# Side-chain swaps in an antibody against a plasmid stabilization protein

The target is a small bacterial protein from a plasmid stabilization system. Its site spans several strands and the neighboring helices and loops, mixing hydrophobic side chains with charged ones.

Target sequence: MYKRFYSLFSKDDLEKLEERERRQTILKIRQLTFPFPDSLNIKKMSGKSDLYRMKTGKIRVLFYIDHELKRIIIRKIGFRKDVYRKLKN

Starting antibody Fv: VH: QVQLVQSGAEVKKPGASVKVSCKASGYTFRFADINWVRQATGQGLEWMGWMNPLLGDTGYAQKFQGRVTMTRNTSISTAYMELSSLRSEDTAVYYCAREIFLVVDNLGDATGVWGQGTTVTVSS VL: QSVLTQPPSVSAAPGQKVTISCSGSSSILGKNSVYWYQQLPGTAPKLLIYSNSYRASGIPDRFSGSKSGTSATLGITGLQTGDEADYYCGTYKENSPQIAVFGGGTKLTVL

Here is the predicted structure of the unmutated complex.
């Protein structure tokens, strides 16, 4: 079973969400495991090793999969325009 | 055990450059940001910037924009901070620090990791 | 100087309690979580508190944190001589969450 982590950034992102969206996002994060459940809307990010996006409503959750240590590391949480800003480097 | 080990002390003349290394172990290097922070003798902590090892992107404090470059070599799990056009006021201890990870199912279990520091002395 | 304001020093006797304040603007502290670091003489900083009030791994429960509005507080009870250190608060700027900000630091003396 893969262990799930927040980066400090993503925990703060989560706390900034309005309560309804925050609760919905937490419930989806608690279901997040590998292999990915069919119920989760997950997509691998183009050209990025082990970087994925889970969608829940208008919220996007970016996360890494660390297969060596069997970890899921949540990197960024937010609305589409805010989540992808860093990745357009 | 998560560890950041930095390169040794440097003595430089004004106008030179210094490149400090920070070798990571005990975690998967590409999946956590590295921050660089400096501290002059008897002074507080001064954040210099962050670097994401997977993507290579960076963000620098305005004070250092144009003089600092933060890079990495993922094959050897090493981050670098290079500061150019050194002045006497750049004399400080330079630290690398990994961003904090929090366990989703137990938020009381969090780790922060700092390197041991690298003393850079700038004198004529 | 620093956008986060801390008292330059505090002191108390062994066994007593001390608090260290950290204040900033609503755009910084009002919007972002606070973390606290301890720096013992001659060493790298060590994480004490993250996300306003959670203790880092291995930090005893006599260290506590809270945030209210534009102010955050580090509390230390049962003071020990080994607690003599510099203490820093930190957070992120609101409009650039990757940019960390530190307070000016507080020197704790245990008399």
């Amino acid at each position: 079973m893969y262990k799930r982590f927040y980066s400090l950034f993503s925990k703060d992102d989560l706390e900034k969400l309005e309560e309804r969206e925050r609760r919905q996002t937490i419930l989806k994060i608690r279901q997040l495991t590998f292999p990915f459940p069919d119920s989760l809307n997950i997509k691998k990010m183009s050209g990025k090793s082990d970087l994925y996006r889970m969608k829940t409503g208008k919220i996007r959750v970016l996360f890494y999969i660390d297969h060596e240590l069997k970890r899921i590391i949540i990197r960024k949480i937010g609305f589409r325009k805010d989540v992808y800003r860093k990745l357009k480097n | 055990q998560v560890q950041l080990v930095q390169s040794g002390a440097e003595v430089k003349k004004p106008g030179a450059s210094v490149k400090v290394s920070c070798k990571a172990s005990g975690y998967t290097f590409r999946f956590a940001d590295i921050n660089w922070v400096r501290q002059a003798t008897g002074q507080g902590l001064e954040w210099m910037g962050w670097m994401n090892p997977l993507l290579g992107d960076t963000g620098y404090a305005q004070k250092f924009q144009g003089r600092v470059t933060m890079t990495r070599n993922t094959s050897i799990s090493t981050a670098y901070m290079e500061l150019s056009s050194l002045r006497s006021e750049d004399t400080a201890v330079y630290y690398c620090a990994r961003e904090i990870f929090l366990v989703v199912d137990n938020l009381g279990d969090a780790t922060g990791v700092w390197g041991q520091g690298t003393t850079v002395t700038v004198s004529s | 100087q620093s956008v986060l304001t801390q008292p330059p020093s505090v002191s108390a006797a062994p066994g007593q309690k001390v608090t260290i304040s950290c204040s900033g603007s609503s755009s910084i502290l009002g919007k972002n979580s606070v973390y606290w670091y301890q720096q013992l003489p001659g060493t790298a900083p060590k994480l004490l508190i993250y996300s306003n009030s959670y203790r880092a791994s291995g930090i005893p429960d006599r260290f506590s944190g809270s945030k209210s509005g534009t102010s955050a507080t580090l509390g230390i009870t049962g003071l020990q001589t080994g607690d003599e250190a510099d203490y820093y608060c930190g957070t992120y700027k609101e409009n650039s969450p990757q940019i960390a900000v530190f307070g000016g630091g507080t020197k704790l003396t245990v008399l």

Every structure here was computed, and every binding outcome was judged from those models rather than measured. Numbering runs sequentially along each chain, and antibody residues are labeled heavy or light. Each design in this ranked series was compared with the template, meaning the best design up to that point.

## Heavy V104I

Heavy V104I, in CDR-H3, was predicted to be neutral. Both residues made a backbone hydrogen bond with target R4 and rested against target R4, F5, Y6 and I29. The extra carbon apparently fitted without adding much, and the starting design remained the template.

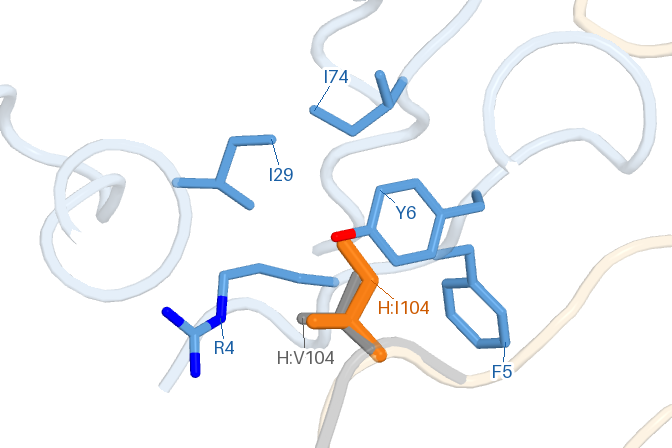
Heavy V104I with target R4, F5, Y6 and I29, showing the old side chain in gray, the new one in orange and the target in blue. Here and below, any dashes link polar atoms that lie close in one sampled model; some don't hold up in repeat predictions, and the text doesn't count them.

## Light S51V

Predicted affinity held steady with light S51V. This CDR-L2 serine only grazed target K11 and D12, and valine made no consistent contact, so there was probably little to lose. The swap was not kept.

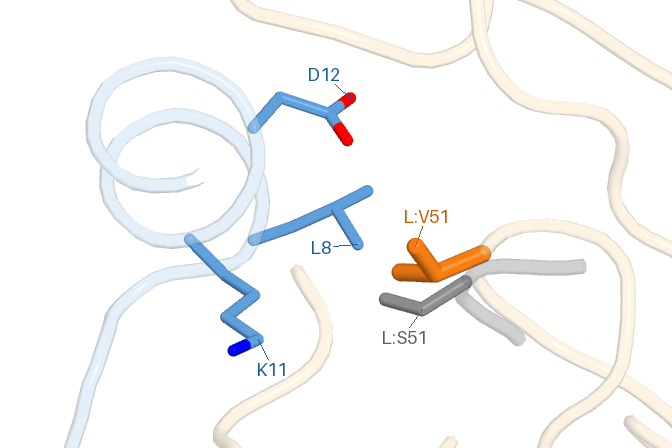
Light S51V beside target L8, K11 and D12.

## Light N32S

The CDR-L1 swap light N32S was predicted to be tolerated. Asparagine had brushed target K16, whereas the shorter serine found no steady partner. Heavy L107 also lost its packing against target Y6 and K11, at no evident cost. The template stayed unchanged.

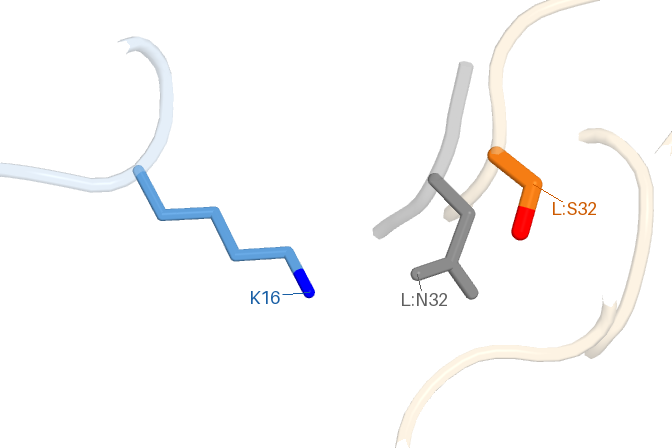
Light N32S near target K16.

## Heavy F31W and light S51R

Together, heavy F31W and light S51R were predicted to be severely damaging. In CDR-H1, heavy F31 had nestled among target D50, Y64, I65, D66 and I73, while light S51 lay at the rim. The new complex could not be modeled reliably, so contacts could not explain the result. Both swaps were dropped.

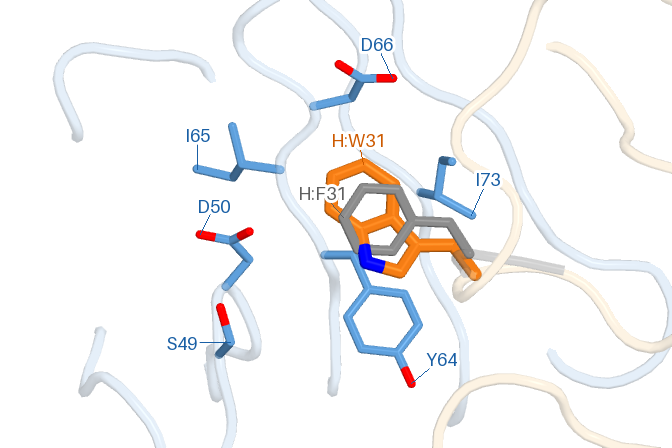
Heavy F31W with target D50, Y64, I65, D66 and I73.

## Heavy F31W and F101M

Predicted affinity decreased sharply with heavy F31W plus F101M, and neither was kept. Tryptophan gained a backbone hydrogen bond to target R75 but lost contact with target D50. Methionine, in CDR-H3, retained target S7 and I73 but lost F5. The salt bridge from heavy R30 to target D50 also disappeared, as did the hydrogen bond from heavy N52 to target Y64.

Both tryptophan designs fared badly, suggesting that the larger ring disturbed this patch, although neither tested it alone.

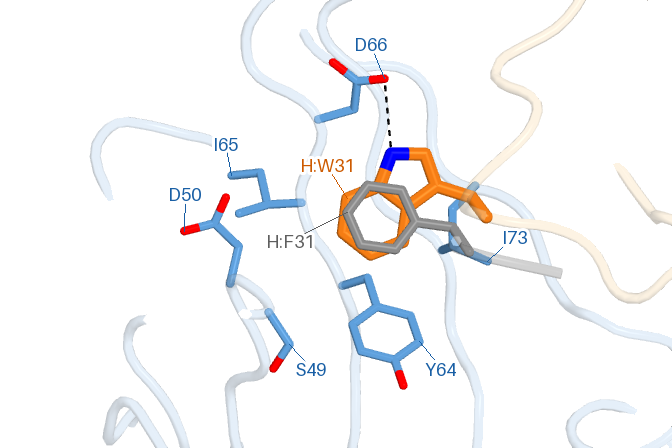
Heavy F31W among target S49, D50, Y64, D66 and I73.

## Heavy F101L and V103D

Combining heavy F101L and V103D was predicted to be beneficial. Leucine stayed against target F5 and S7 while giving up I73. Aspartate preserved valine's contact with target F5 and turned simple packing against target K3 into a salt bridge. Light E94 also paired with target K16.

Matching acids to lysines was a plausible source of the gain, though this design could not separate the swaps. Both entered the template.

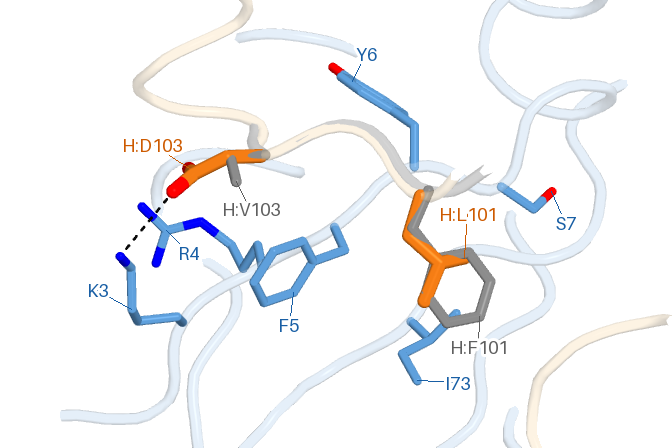
Heavy F101L and V103D with target K3, F5, S7 and I73.

## Heavy L102I

With heavy L102I, predicted affinity increased, and the swap was carried forward. Both isomers formed a backbone hydrogen bond with target Y6 and leaned on target Y6 and K11, so the contacts did not explain the gain. Isoleucine favors extended backbones and may have suited this strand-like stretch of CDR-H3.

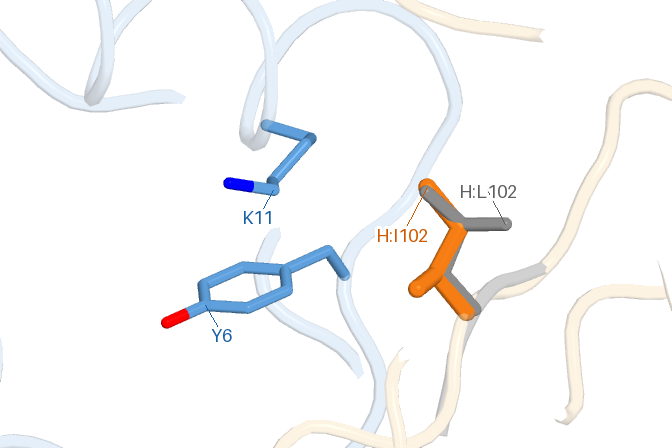
Heavy L102I beside target Y6 and K11.

## Heavy L54Y and light I99Y

The pairing of heavy L54Y with light I99Y was predicted to be advantageous, and it became the template. In CDR-H2, leucine had touched only target Y64. Tyrosine kept that contact, packed against target D50 and hydrogen-bonded to the backbone of target S49 and D50. In CDR-L3, light Y99 reached target L8 and F9, where isoleucine had made no steady contact.

Light E94 gained a salt bridge with target K76, while hydrogen bonds from heavy I100 to target L8 and from light Y35 to target D12 were lost. The longer reach of either tyrosine, or both, may have outweighed those losses.

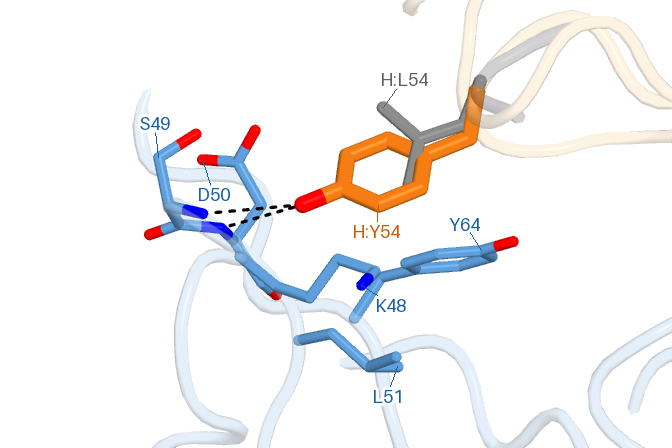
Heavy L54Y with target S49, D50 and Y64.

## Heavy L101F

Restoring phenylalanine through heavy L101F was predicted to be neutral, so leucine stayed. The ring kept target F5 and exchanged target S7 for I73. This indifference suggested that heavy V103D had supplied the earlier paired gain, although the template had changed since then.

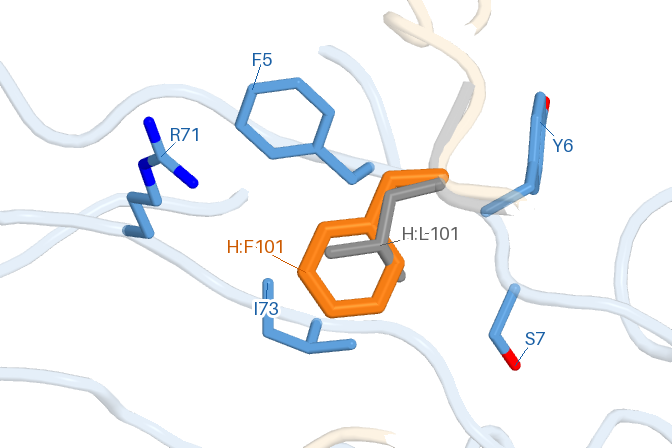
Heavy L101F near target F5, S7 and I73.

## Heavy N52D

Heavy N52D left predicted affinity about the same and was not adopted. The CDR-H2 asparagine had only skimmed target Y64 and R75, whereas aspartate formed a salt bridge with that arginine. Heavy D33 and E99 already paired with it, so another acid may have been redundant.

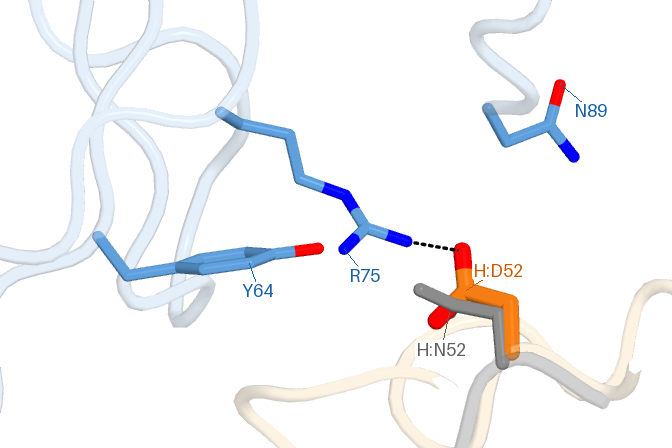
Heavy N52D with target Y64, R75 and N89.

## Heavy D105Q

Removing a CDR-H3 charge with heavy D105Q was predicted to be tolerated. A salt bridge with target R4 gave way to glancing contacts with target R4 and R30. The bridge may have contributed little, as often happens when water competes for charged groups. The template kept aspartate.

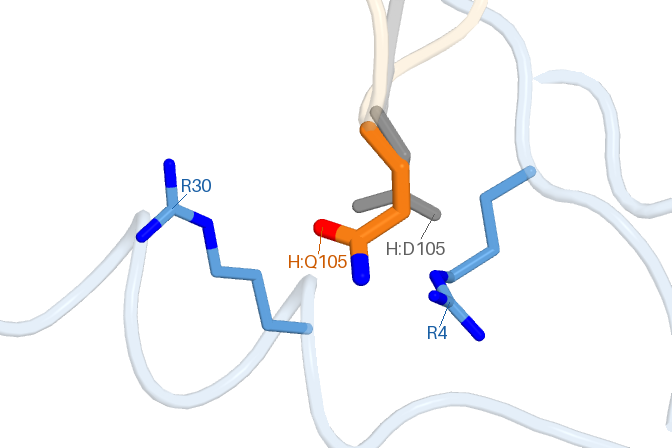
Heavy D105Q beside target R4 and R30.

## Heavy I102K and light Y35D

Heavy I102K with light Y35D was predicted to be strongly deleterious. Lysine preserved the backbone hydrogen bond with target Y6 but lost isoleucine's packing against target Y6 and K11. In CDR-L1, aspartate gave up tyrosine's contact with target L8. Heavy E99 also lost its packing against target L8 and its salt bridge with target R75.

Charges probably suited these packing roles poorly, especially a lysine near target K11, but the blame could not be divided. Both swaps were discarded.

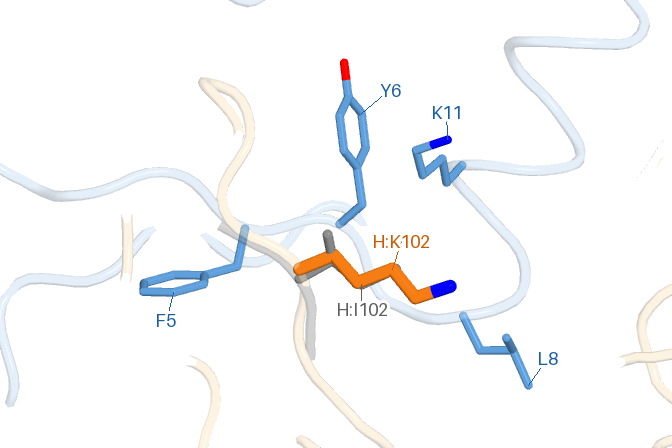
Heavy I102K with target Y6, L8 and K11.

## Heavy Y54N and light S51N

Little changed in predicted affinity when heavy Y54N accompanied light S51N. Heavy N54 retained target Y64 and the hydrogen bond to the target S49 backbone, but lost its hold on target D50. Light N51 gained a hydrogen bond to target D12, and light Y54 gained one to target K11. Gains and losses may have canceled, and the template stood.

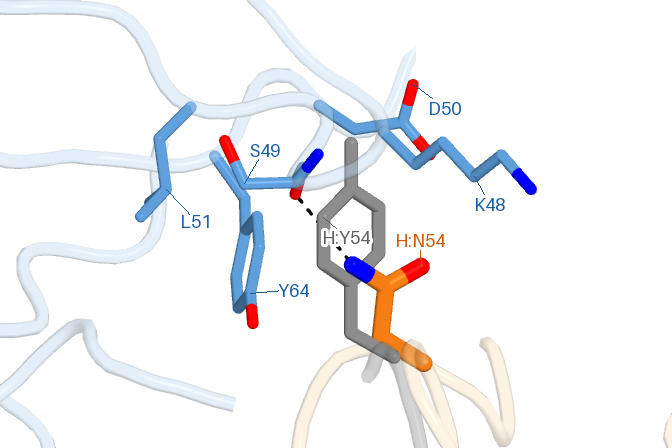
Heavy Y54N near target S49, D50 and Y64.

## Heavy I102L and light S33T

Predicted affinity decreased with heavy I102L and light S33T, so neither was retained. Threonine kept serine's hydrogen bond from CDR-L1 to target D12. Leucine kept isoleucine's contacts and added target L8, but heavy E99 lost its interactions with target L8 and R75. The result agreed with the earlier preference for isoleucine, though threonine could have contributed.

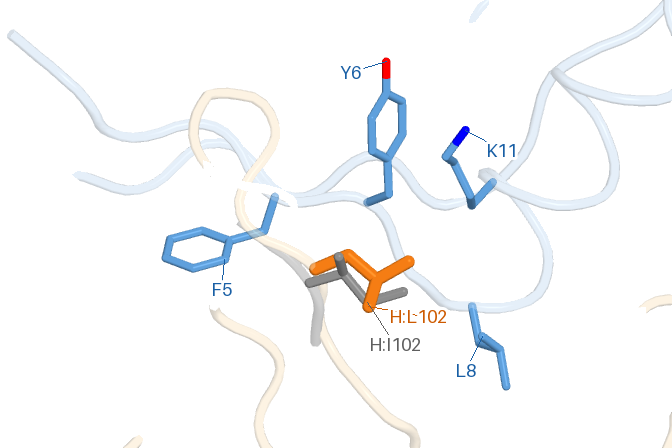
Heavy I102L with target Y6, L8 and K11.

## Heavy N52D and light Y50W

A design carrying heavy N52D and light Y50W was predicted to be neutral and was set aside. Aspartate again bridged to target R75. The framework tryptophan settled against target K11, which tyrosine had scarcely reached, but heavy I102 lost its contact with that lysine. One contact seemed simply to replace another.

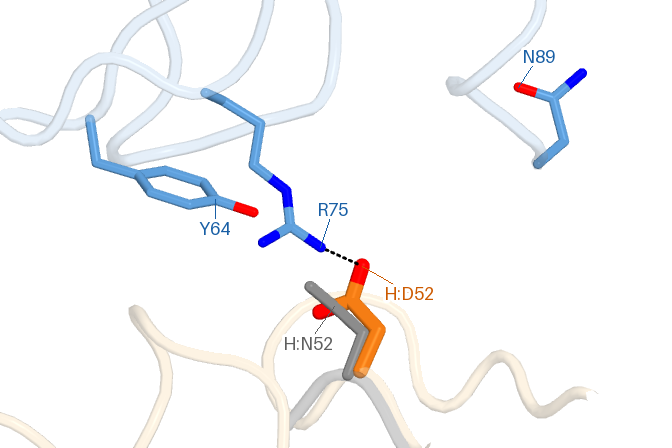
Heavy N52D beside target Y64, R75 and N89.

## Heavy L101H

Heavy L101H was predicted to be tolerated, without displacing the template. Histidine maintained leucine's contacts with target F5 and S7 and added I73. As with phenylalanine, reaching target I73 from here brought no apparent advantage.

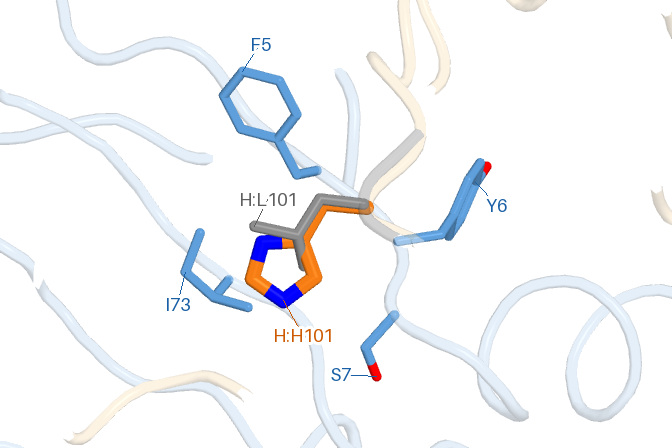
Heavy L101H with target F5, S7 and I73.

## Heavy L101S

Shrinking the side chain with heavy L101S left predicted affinity essentially unchanged. Leucine's packing against target F5 and S7 dwindled to faint contacts with target F5 and Y6, implying that this side chain carried little of the interface. The template retained leucine.

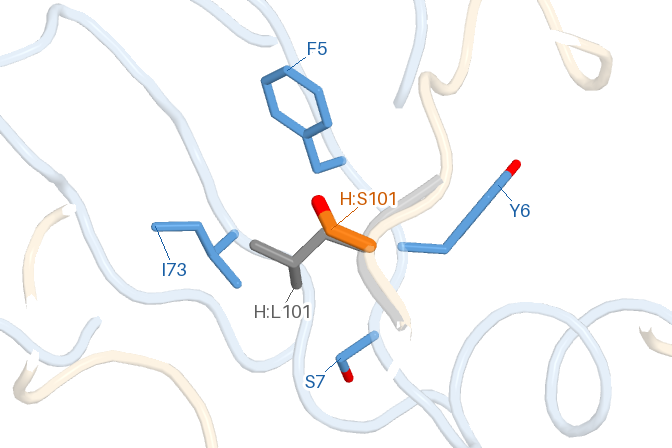
Heavy L101S near target F5, Y6 and S7.

## Heavy G26S and L101V

Heavy G26S together with L101V was predicted to be deleterious, and both were dropped. In CDR-H1, serine lost glycine's marginal contact with target L69, while the CDR-H3 valine touched only target F5. Heavy F31 and Y54 stopped packing against target D50, and heavy L55 lost target K48.

Since heavy position 101 had accepted varied residues, replacing the flexible glycine may have shifted CDR-H1. A cost from valine's branched shape could not be excluded.

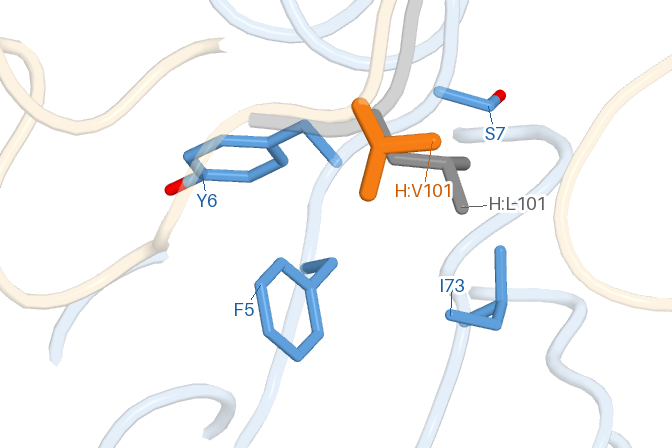
Heavy L101V with target F5, Y6 and S7.

## Heavy L54Y, F101L, L102I and V103D with light I99Y

The best design overall carried these five swaps. Its interface was modeled confidently, and its predicted binding was far better than that of the starting antibody.

Final sequence: VH: QVQLVQSGAEVKKPGASVKVSCKASGYTFRFADINWVRQATGQGLEWMGWMNPYLGDTGYAQKFQGRVTMTRNTSISTAYMELSSLRSEDTAVYYCAREILIDVDNLGDATGVWGQGTTVTVSS VL: QSVLTQPPSVSAAPGQKVTISCSGSSSILGKNSVYWYQQLPGTAPKLLIYSNSYRASGIPDRFSGSKSGTSATLGITGLQTGDEADYYCGTYKENSPQYAVFGGGTKLTVL

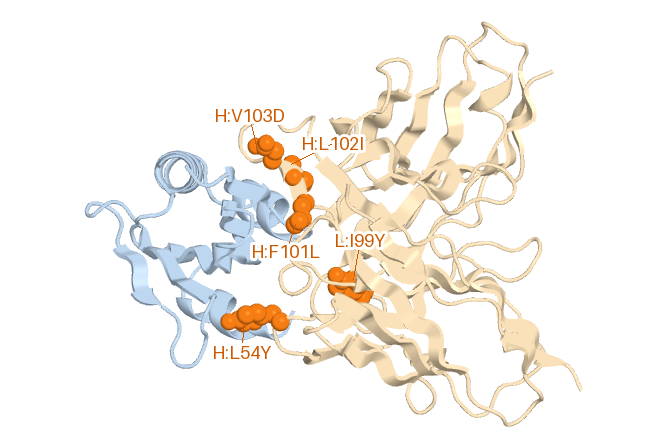
The whole final complex, with the target in pale blue, the antibody in pale orange and side chains that differ from the start as orange spheres.

## What this target wants from a binder

The predictions favored an extended CDR-H3 whose backbone paired with target R4 and Y6. Along it, they preferred isoleucine at heavy 102, apparently an acid at heavy 103 facing target K3, and either valine or isoleucine at heavy 104.

Aromatic residues covered two further patches in the best model. Heavy F31 and Y54 lay against target D50 and Y64, while light Y35, Y92 and Y99 gathered around target L8 and F9. Nearby, heavy R30 paired with target D50, and heavy D33 and E99 with target R75.

Heavy 52, 101 and 105 and light 32 and 51 allowed some variation, and an extra salt bridge did not guarantee higher predicted affinity. The predictions argued most strongly against tryptophan at heavy 31 and against charges at heavy 102 and light 35, and also disfavored heavy G26S with L101V. Each of those warnings came from paired swaps, so the individual costs remained uncertain.